Editing a minibinder against a Panagrolaimus IF5A domain protein

The target was a translation elongation factor IF5A C-terminal domain-containing protein from an unclassified Panagrolaimus.

Target sequence: MSEDTDSVYYCSASLISKRGLIVLNKRPCRVSEIKEEDGKVHMVAHDILIEDKEYQSTFASDDEVGVPVVDRKNYQLQKIIKGKTLLLKSDDGKEKEMALPIGDLGEEIQRAFEKYGKEVMVLVISWENEEAAISFKAPEEDEGEMYDEEEE

Starting binder: MIYVYNEKYGEQEFGSVGEAIAFLKWLIKKGRKKGEVIYYDEDGNEEEYLVYFKNKKDYEKVLKILKKLA

Modelled complex:
């Protein structure tokens, strides 16, 4: 009830729109479908950090729902260690490691890094101590390949 | 698309005016001093509005701008 943190705030379910963010089952999700009828809101949403995880929920239109406050940060890719770990560098010079994404994104990051090296920037989103690399930018790869349309 | 930036919470993305307003209200509740509203129209043009949260008039100005843009 008074459990506001720096990572979640609350609003009426009726204010959530398609492509909006919502906390469902304690997970940060992006709404992909929304339907309001008879004072209720029916939602389909997908986890923004875990691929291929879908939730469905129904709320009264005036129910309070949580909205995740997501941190978005671009990092310069320094190195890919053993084909499995990204070594990233933030704009203040601090380094961090995280897993290379599994699947197509990871393969594209690896190919971009082999071609452009440290010109590759990786977008990382995080929420409540969880994080995911969700896109990257490179001299030839950033034209028309934005992450925010579908995968989150 | 509507974005709201605050130095403590970073840039947040919203698909609607209502969601952006809810976040702005939350920033005021959290005692934030300002927020920057960034709007991109269908042609990709960017408009930015810096809002200081010192008084109710700043909030109402942002509401008028958002209703006009969205």

All structures and binding outcomes here were predicted from modelled complexes, not measured.

The first variant made two edits in the binder's second strand, Q12S and E13R. Gln12 had rested against target Val69 and hydrogen bonded to the Val70 backbone, while Glu13 formed salt bridges with target Arg30 and Arg72. The predicted effect was much weaker binding, and no reliable complex emerged. Arginine could have been repelled by the target's arginines, and serine may have been too short to replace glutamine. The starting design remained the parent sequence.

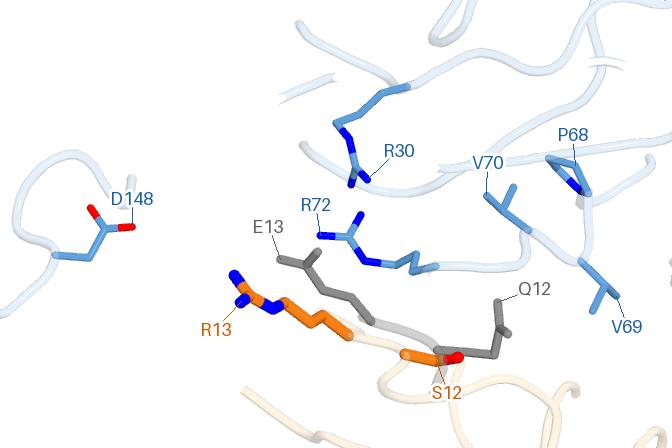
Q12S and E13R near target Arg30, Val69, Val70 and Arg72, with old side chains gray, new ones orange and target residues blue. Dashes in these pictures mark polar contacts in a single prediction; the text follows the consensus of the predictions, so the two can differ.

E13A and K30M replaced that same glutamate and a first-helix lysine that paired with target Asp6. For this binder, the modelled association was disfavored relative to the parent sequence. Ala13 made no lasting contact, and Met30 only grazed target Thr5 and Asp6. Binder Trp26 gained a hydrogen bond to the Thr5 backbone, but packing loosened elsewhere. Giving up charge pairing at both positions probably explained the decline.

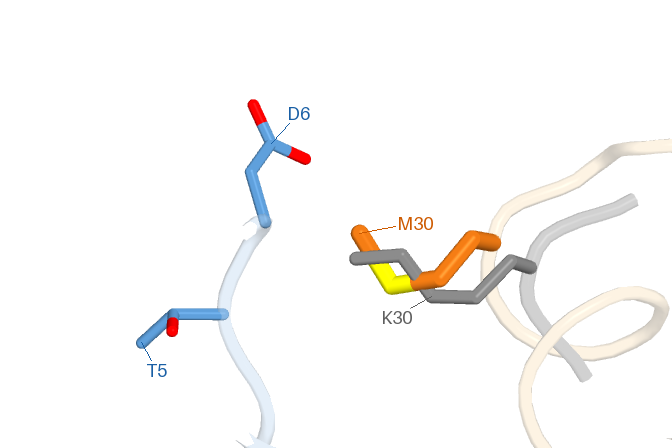
K30M beside target Thr5 and Asp6.

G10P replaced a second-strand glycine that had no consistent contact with the target. With it included, the binder was predicted to outbind the parent sequence. Pro10 settled against target Val70 and Asp71, although binder Glu13 lost its salt bridges and binder Tyr9 left target Val69. The added packing apparently outweighed those losses in this setting, and G10P was carried forward.

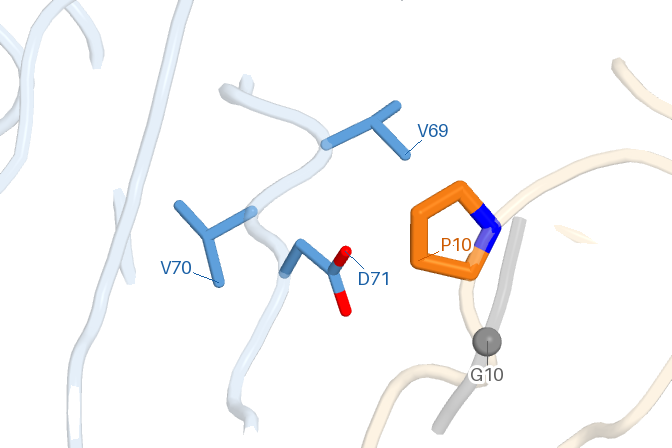
G10P with target Val69, Val70 and Asp71.

Q12T and E19Q came next. Binder Gln12 still touched target Val69 and Val70. Glu19, in the first helix, lay against target Ile16 and Ser17 and hydrogen bonded to the serine's backbone and side chain. The edits left the computed hold far looser, with no dependable placement on the target. Threonine has less reach than glutamine, and an amide accepts hydrogen bonds less strongly than a carboxylate, so either edit could have contributed.

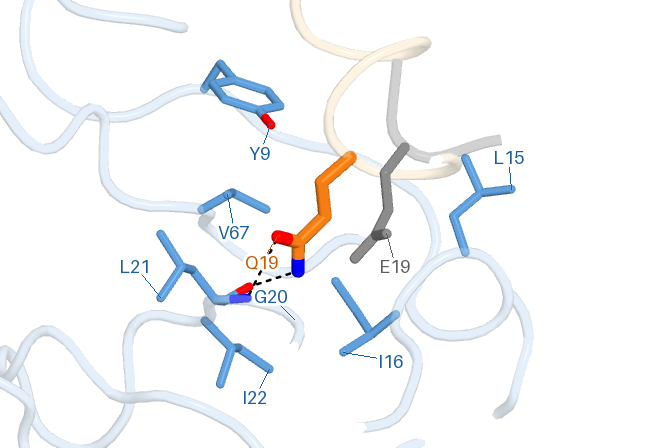
E19Q near target Leu15, Ile16, Gly20 and Leu21.

Y9K and Q12Y changed the second strand, where binder Tyr9 packed against and hydrogen bonded to target Asp6, and Gln12 met target Val69 and Val70. This binder was predicted to engage the target much less tightly than the parent sequence. Its position was too uncertain to read contacts from. Lysine might seem a natural partner for aspartate, but it lacks tyrosine's flat packing surface, and a ring at position 12 may not have reproduced glutamine's backbone bond.

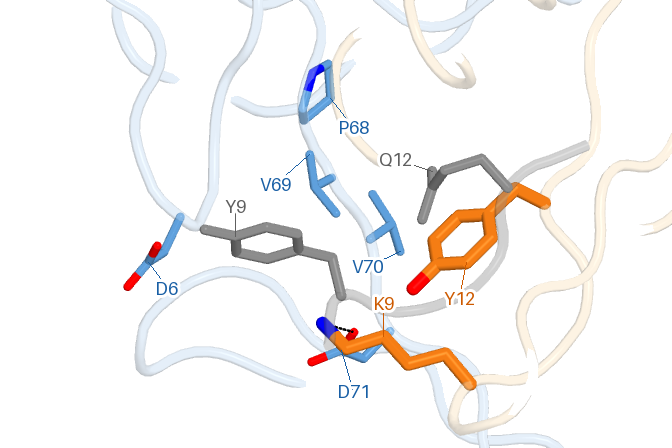
Y9K and Q12Y with target Asp6, Val69 and Val70.

E11D and E19R altered a strand glutamate that merely brushed target Val70 and the helix glutamate bonded to target Ser17. The expected effect was that binding got far weaker, and the model settled on no clear arrangement. Arginine donates hydrogen bonds where glutamate accepts them, making it a plausible culprit, though E11D was not tested alone.

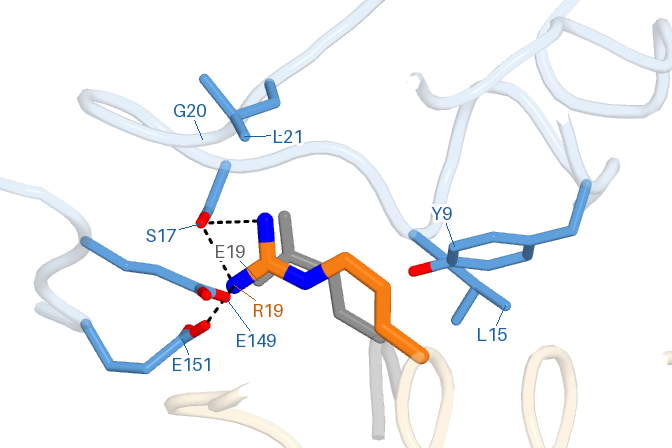
E19R near target Leu15, Ser17, Gly20 and Leu21.

G15P and A22V changed a loop glycine with no regular target contact and a first-helix alanine that just reached target Tyr9 and Cys11. The predicted association was favored over that of the parent sequence. Pro15 lay against target Arg19 and Gly20, Val22 packed against target Tyr9 and Cys11, and binder Glu13 recovered its salt bridge to Arg72. Both edits seemed to fill unused space with compact nonpolar groups, and proline may also have stiffened the loop. They were kept together, their separate contributions unknown.

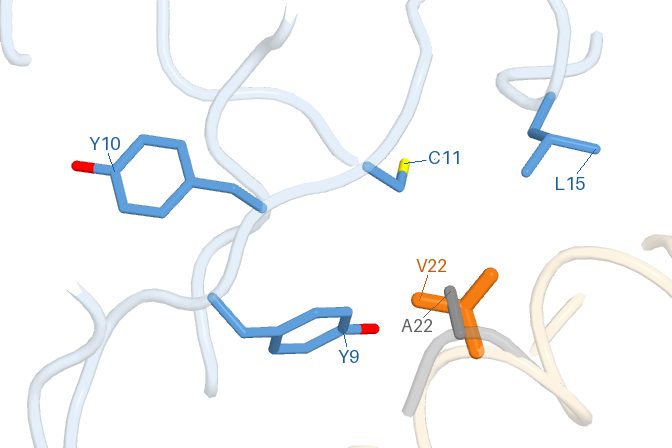
A22V with target Tyr9, Tyr10, Cys11 and Leu15.

Y9F removed only the hydroxyl of binder Tyr9, the residue that both packed against and hydrogen bonded to target Asp6. With this edit, the binder was expected to underperform the parent sequence. Phe9 kept the packing but lost the hydrogen bond. As a single edit, this was good evidence that the hydroxyl itself mattered.

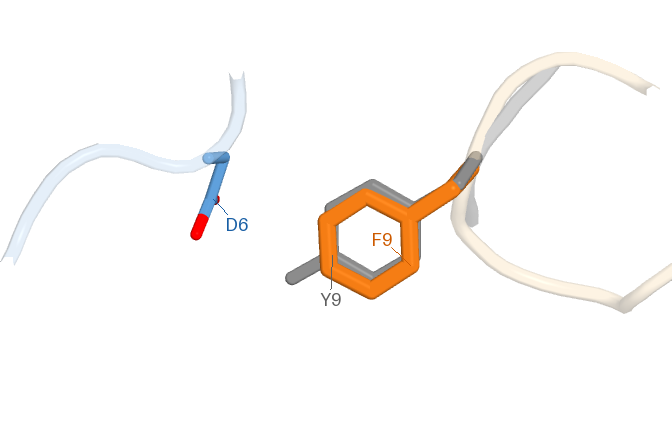
Y9F beside target Asp6.

E19L and K29G both fell in the first helix. Glu19 had contacted target Leu15, Ile16 and Ser17, and Lys29 had formed a salt bridge with target Asp4. The pair left the modelled hold much looser. Leu19 packed against target Tyr9 and Cys11 instead, Gly29 made no steady contact, and binder Pro15 slipped off target Gly20. The new hydrophobic contact apparently could not repay the lost polar ones, and glycine may also have destabilized the helix.

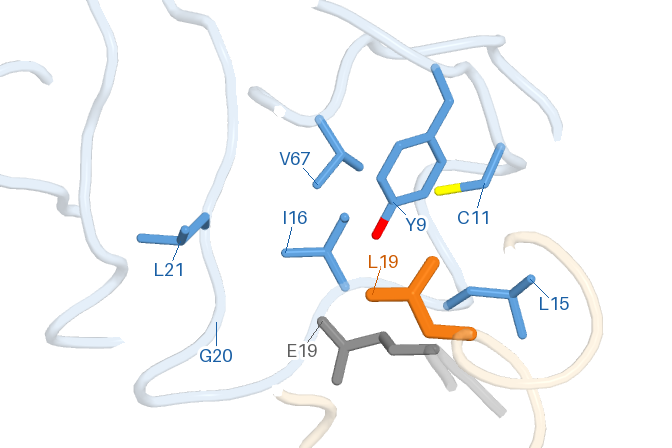
E19L with target Tyr9, Cys11, Leu15 and Ile16.

P10G and W26F restored the original glycine and shrank a first-helix aromatic. Pro10 had touched target Val70 and Asp71, while Trp26 lay against target Asp6, Tyr9 and Val69. The resulting binder engaged the target more tightly in the prediction than the parent sequence did. Gly10 gave up the proline's contacts, and Phe26 packed against target Asp4, Tyr9 and Val69. Binder Lys8, in a loop, formed a salt bridge with Asp6, and binder Tyr9 returned to Val69, though Gln12 lost its packing there. The smaller ring and freer backbone may together have let this region seat better. Both edits were carried forward.

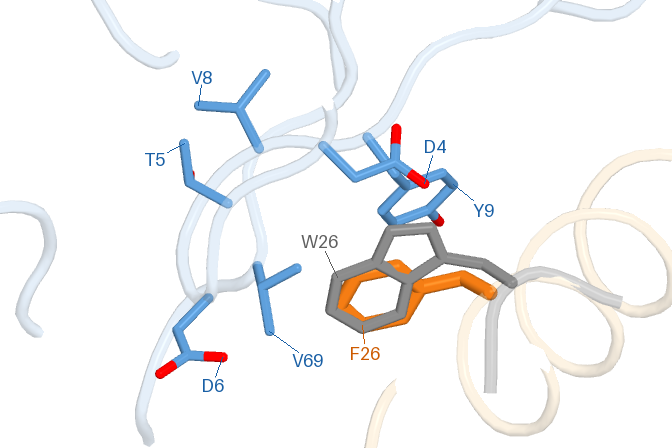
W26F with target Asp4, Asp6, Tyr9 and Val69.

Y9F and E19Q were then combined, changing the binder's hydrogen-bonding partners for target Asp6 and Ser17. The computed effect was that binding got much weaker. Phe9 still packed against target Asp6 and Val69, and Gln19 against Leu15 and Ile16, but their hydrogen bonds were gone. Keeping the shapes was apparently not enough. The drop exceeded that of Y9F alone, suggesting an added cost from E19Q, although the parent sequences differed.

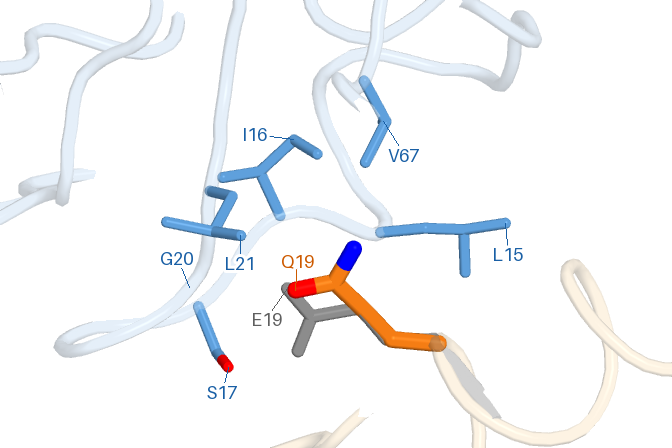
E19Q beside target Leu15, Ile16 and Ser17.

E19A and K30E changed the glutamate bonded to target Ser17 and the lysine that lay against target Thr5 and paired with Asp6. The predicted association was strongly disfavored relative to the parent sequence, and no trustworthy complex formed in the model. Alanine could not supply the side-chain hydrogen bonds, and Glu30 would have faced a like charge on the target's acidic N-terminal loop.

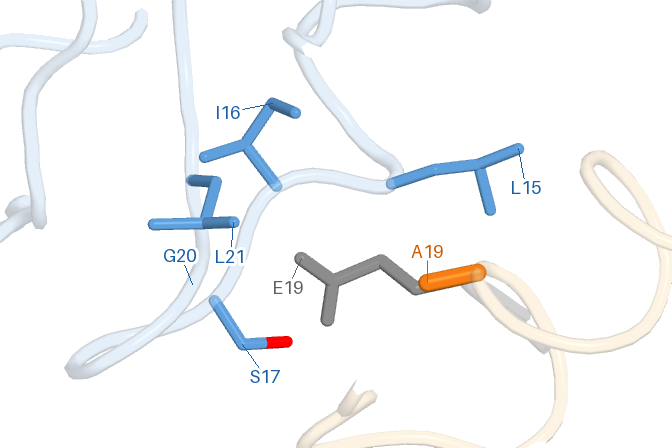
E19A near target Leu15, Ile16 and Ser17.

E13P and F23L replaced the strand glutamate paired with target Arg30 and Arg72 and a first-helix phenylalanine resting on target Tyr9. With these included, the binder was predicted to fall far behind the parent sequence. Its placement could not be resolved. Proline removed the charge and may have distorted the strand, while leucine gave up aromatic packing, so the cause could not be narrowed to one edit.

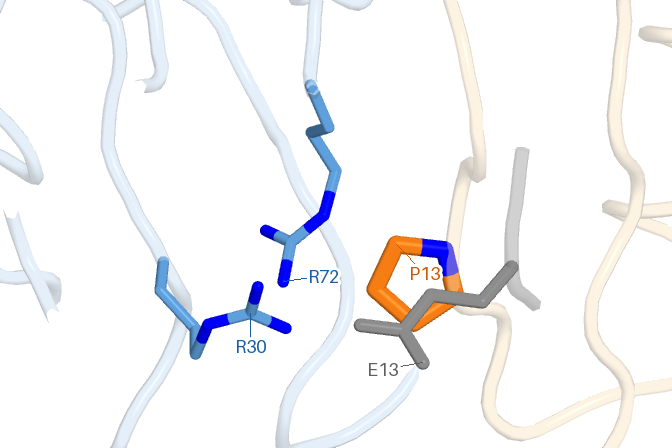
E13P near target Arg30 and Arg72.

K25E and K29R changed two first-helix lysines. Lys25 had no persistent target contact, while Lys29 packed against target Asp4 and formed a salt bridge with it. The edits left the predicted hold tighter. Glu25 also stayed clear of the target and Arg29 kept the salt bridge, so the contacts did not explain the gain. Arginine may have paired better with the aspartate, or Glu25 may have steadied Arg29 from one helical turn away. Both edits joined the parent sequence.

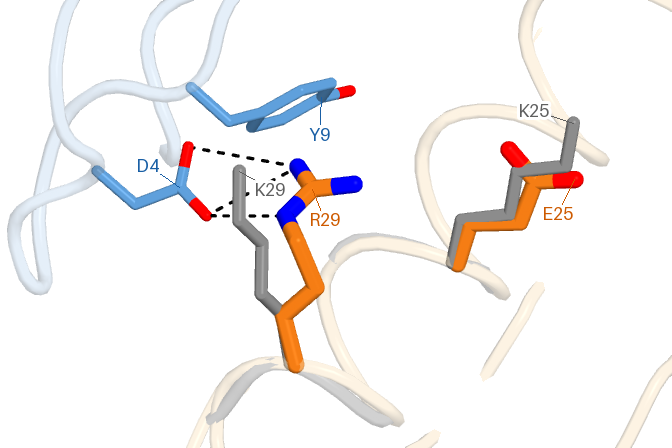
K25E and K29R with target Asp4 and Tyr9.

G10P was tried again on this parent sequence, where Gly10 still made no steady contact. The binder bearing it was modelled to engage the target far less tightly. Pro10 again met target Val70 and Asp71, and binder Tyr9 and Gln12 gained some packing. However, binder Lys8 lost its salt bridge to Asp6, and Phe26 moved from target Asp4 and Val69 onto Asp6. Proline's value evidently depended on the surrounding sequence, perhaps suiting the earlier Trp26 arrangement but disturbing the one around Phe26.

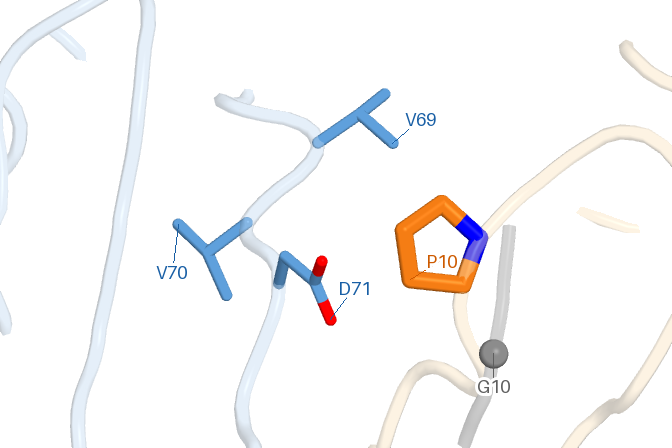
G10P beside target Val69, Val70 and Asp71.

E11P and E19L changed a strand residue that only skimmed target Arg72 and the glutamate seated against target Leu15, Ile16 and Ser17. The predicted effect was weaker binding. Pro11 stayed at the fringe, and Leu19 packed against Leu15 and Ile16 but lost Ser17. Missing hydrogen bonds were again the probable cost. The decline was milder than when E19L accompanied K29G, though both the partner edit and the parent sequence differed.

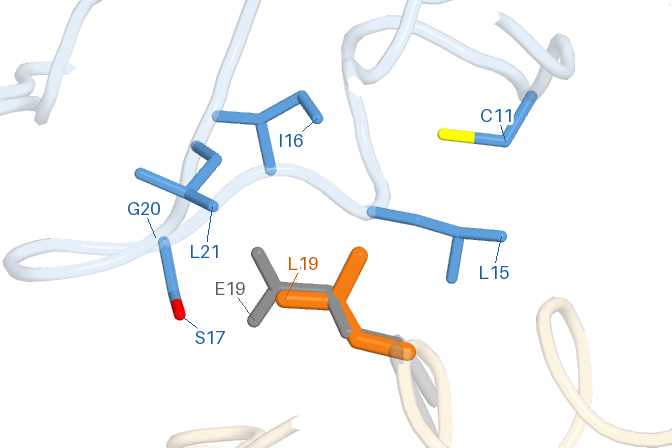
E19L with target Leu15, Ile16 and Ser17.

Y9K and E19Y replaced the binder tyrosine touching target Asp6 and Val69 and the glutamate bonded to target Ser17. The computed association was heavily disfavored relative to the parent sequence, with no convincing binding geometry. Lysine gave up the ring and hydroxyl at position 9, and tyrosine was probably a bulky, poor substitute for the carboxylate at position 19.

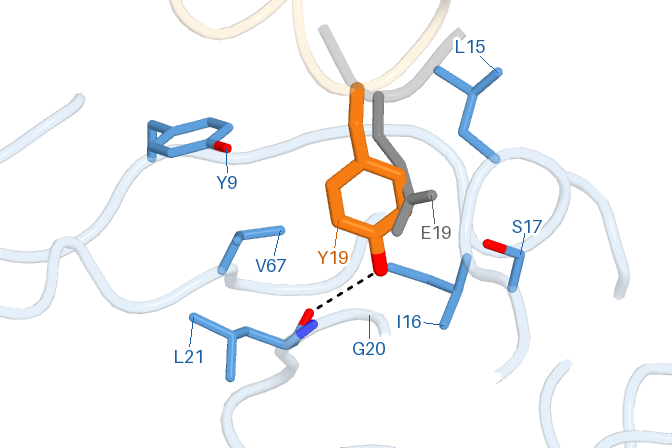
E19Y near target Leu15, Ile16, Ser17 and Leu21.

N6S and G10P changed positions in the first and second strands, neither in regular contact with the target. With both included, the binder was expected to underperform the parent sequence by a wide margin. Ser6 stayed off the interface, and Pro10 touched target Val69 and Asp71. Despite some new packing by binder Gln12 and Phe26, Lys8 lost target Asp6, Tyr9 lost Val69, and Phe26 lost Asp4. The resemblance to G10P alone on this parent sequence pointed to the proline.

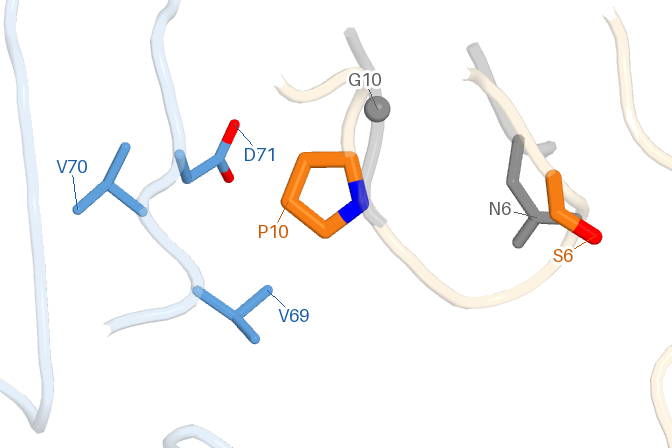
N6S and G10P, with target Val69, Val70 and Asp71.

G10P was also paired with K64R, at a second-helix lysine that, like Gly10, had no stable target contact. The edits left the predicted hold looser. Pro10 packed against target Val70 and Asp71, and binder Lys8, Tyr9 and Phe26 lost the same contacts as in the previous variant. Arg64 stayed away from the target, so the contacts did not show why this decline was smaller.

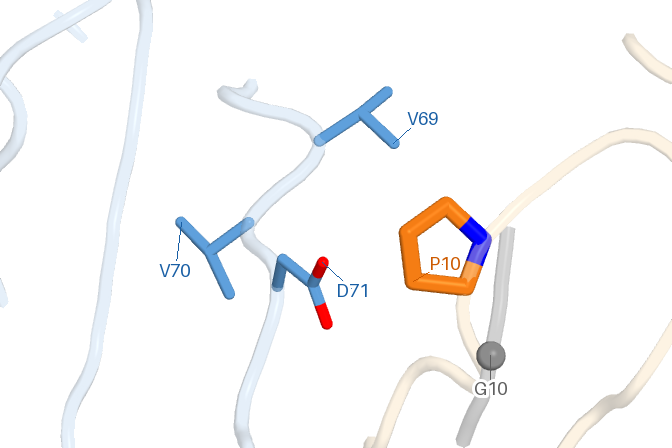
G10P near target Val69, Val70 and Asp71.

The best design overall carried G15P, A22V, K25E, W26F and K29R, with position 10 back to glycine. It was predicted to bind far better than the start, with a confidently modelled interface.

Final binder: MIYVYNEKYGEQEFPSVGEAIVFLEFLIRKGRKKGEVIYYDEDGNEEEYLVYFKNKKDYEKVLKILKKLA

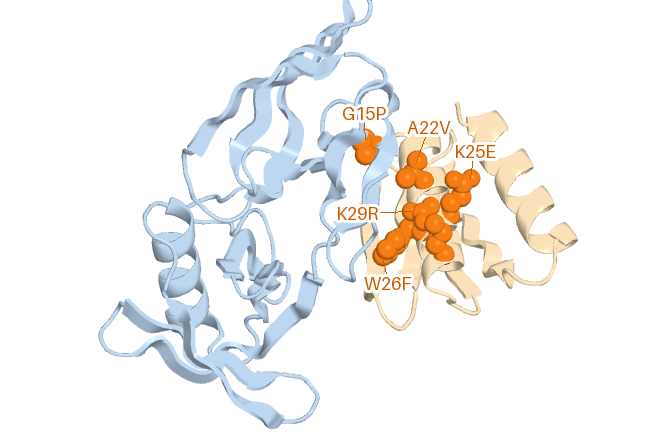
The whole final complex, with the target pale blue, the binder pale orange and side chains that differ from the start as orange spheres.

The predictions favored a binder that matched this target's polar groups closely. At the acidic N-terminal loop, that meant positive side chains, with binder Arg29 facing target Asp4, and Lys8 and Lys30 facing Asp6. Binder Tyr9 supplied a ring for packing and a hydroxyl for Asp6. Binder Glu13 complemented target Arg30 and Arg72, Gln12 bonded to the Val70 backbone, and Glu19 accepted hydrogen bonds from Ser17. Every variant that replaced binder Gln12, Glu13 or Glu19 was predicted to bind worse, although each also carried a second edit.

Between those polar contacts, the predictions favored snug nonpolar packing. Binder Val22, Phe23 and Phe26 gathered around target Tyr9, with Val22 also reaching Cys11 and Phe26 reaching Val69, while binder Pro15 covered target Arg19 and Gly20. The changes to avoid, by these predictions, were removing or reversing the paired charges, trading hydrogen bonds for packing alone, and putting proline at position 10 in the later design built around Phe26.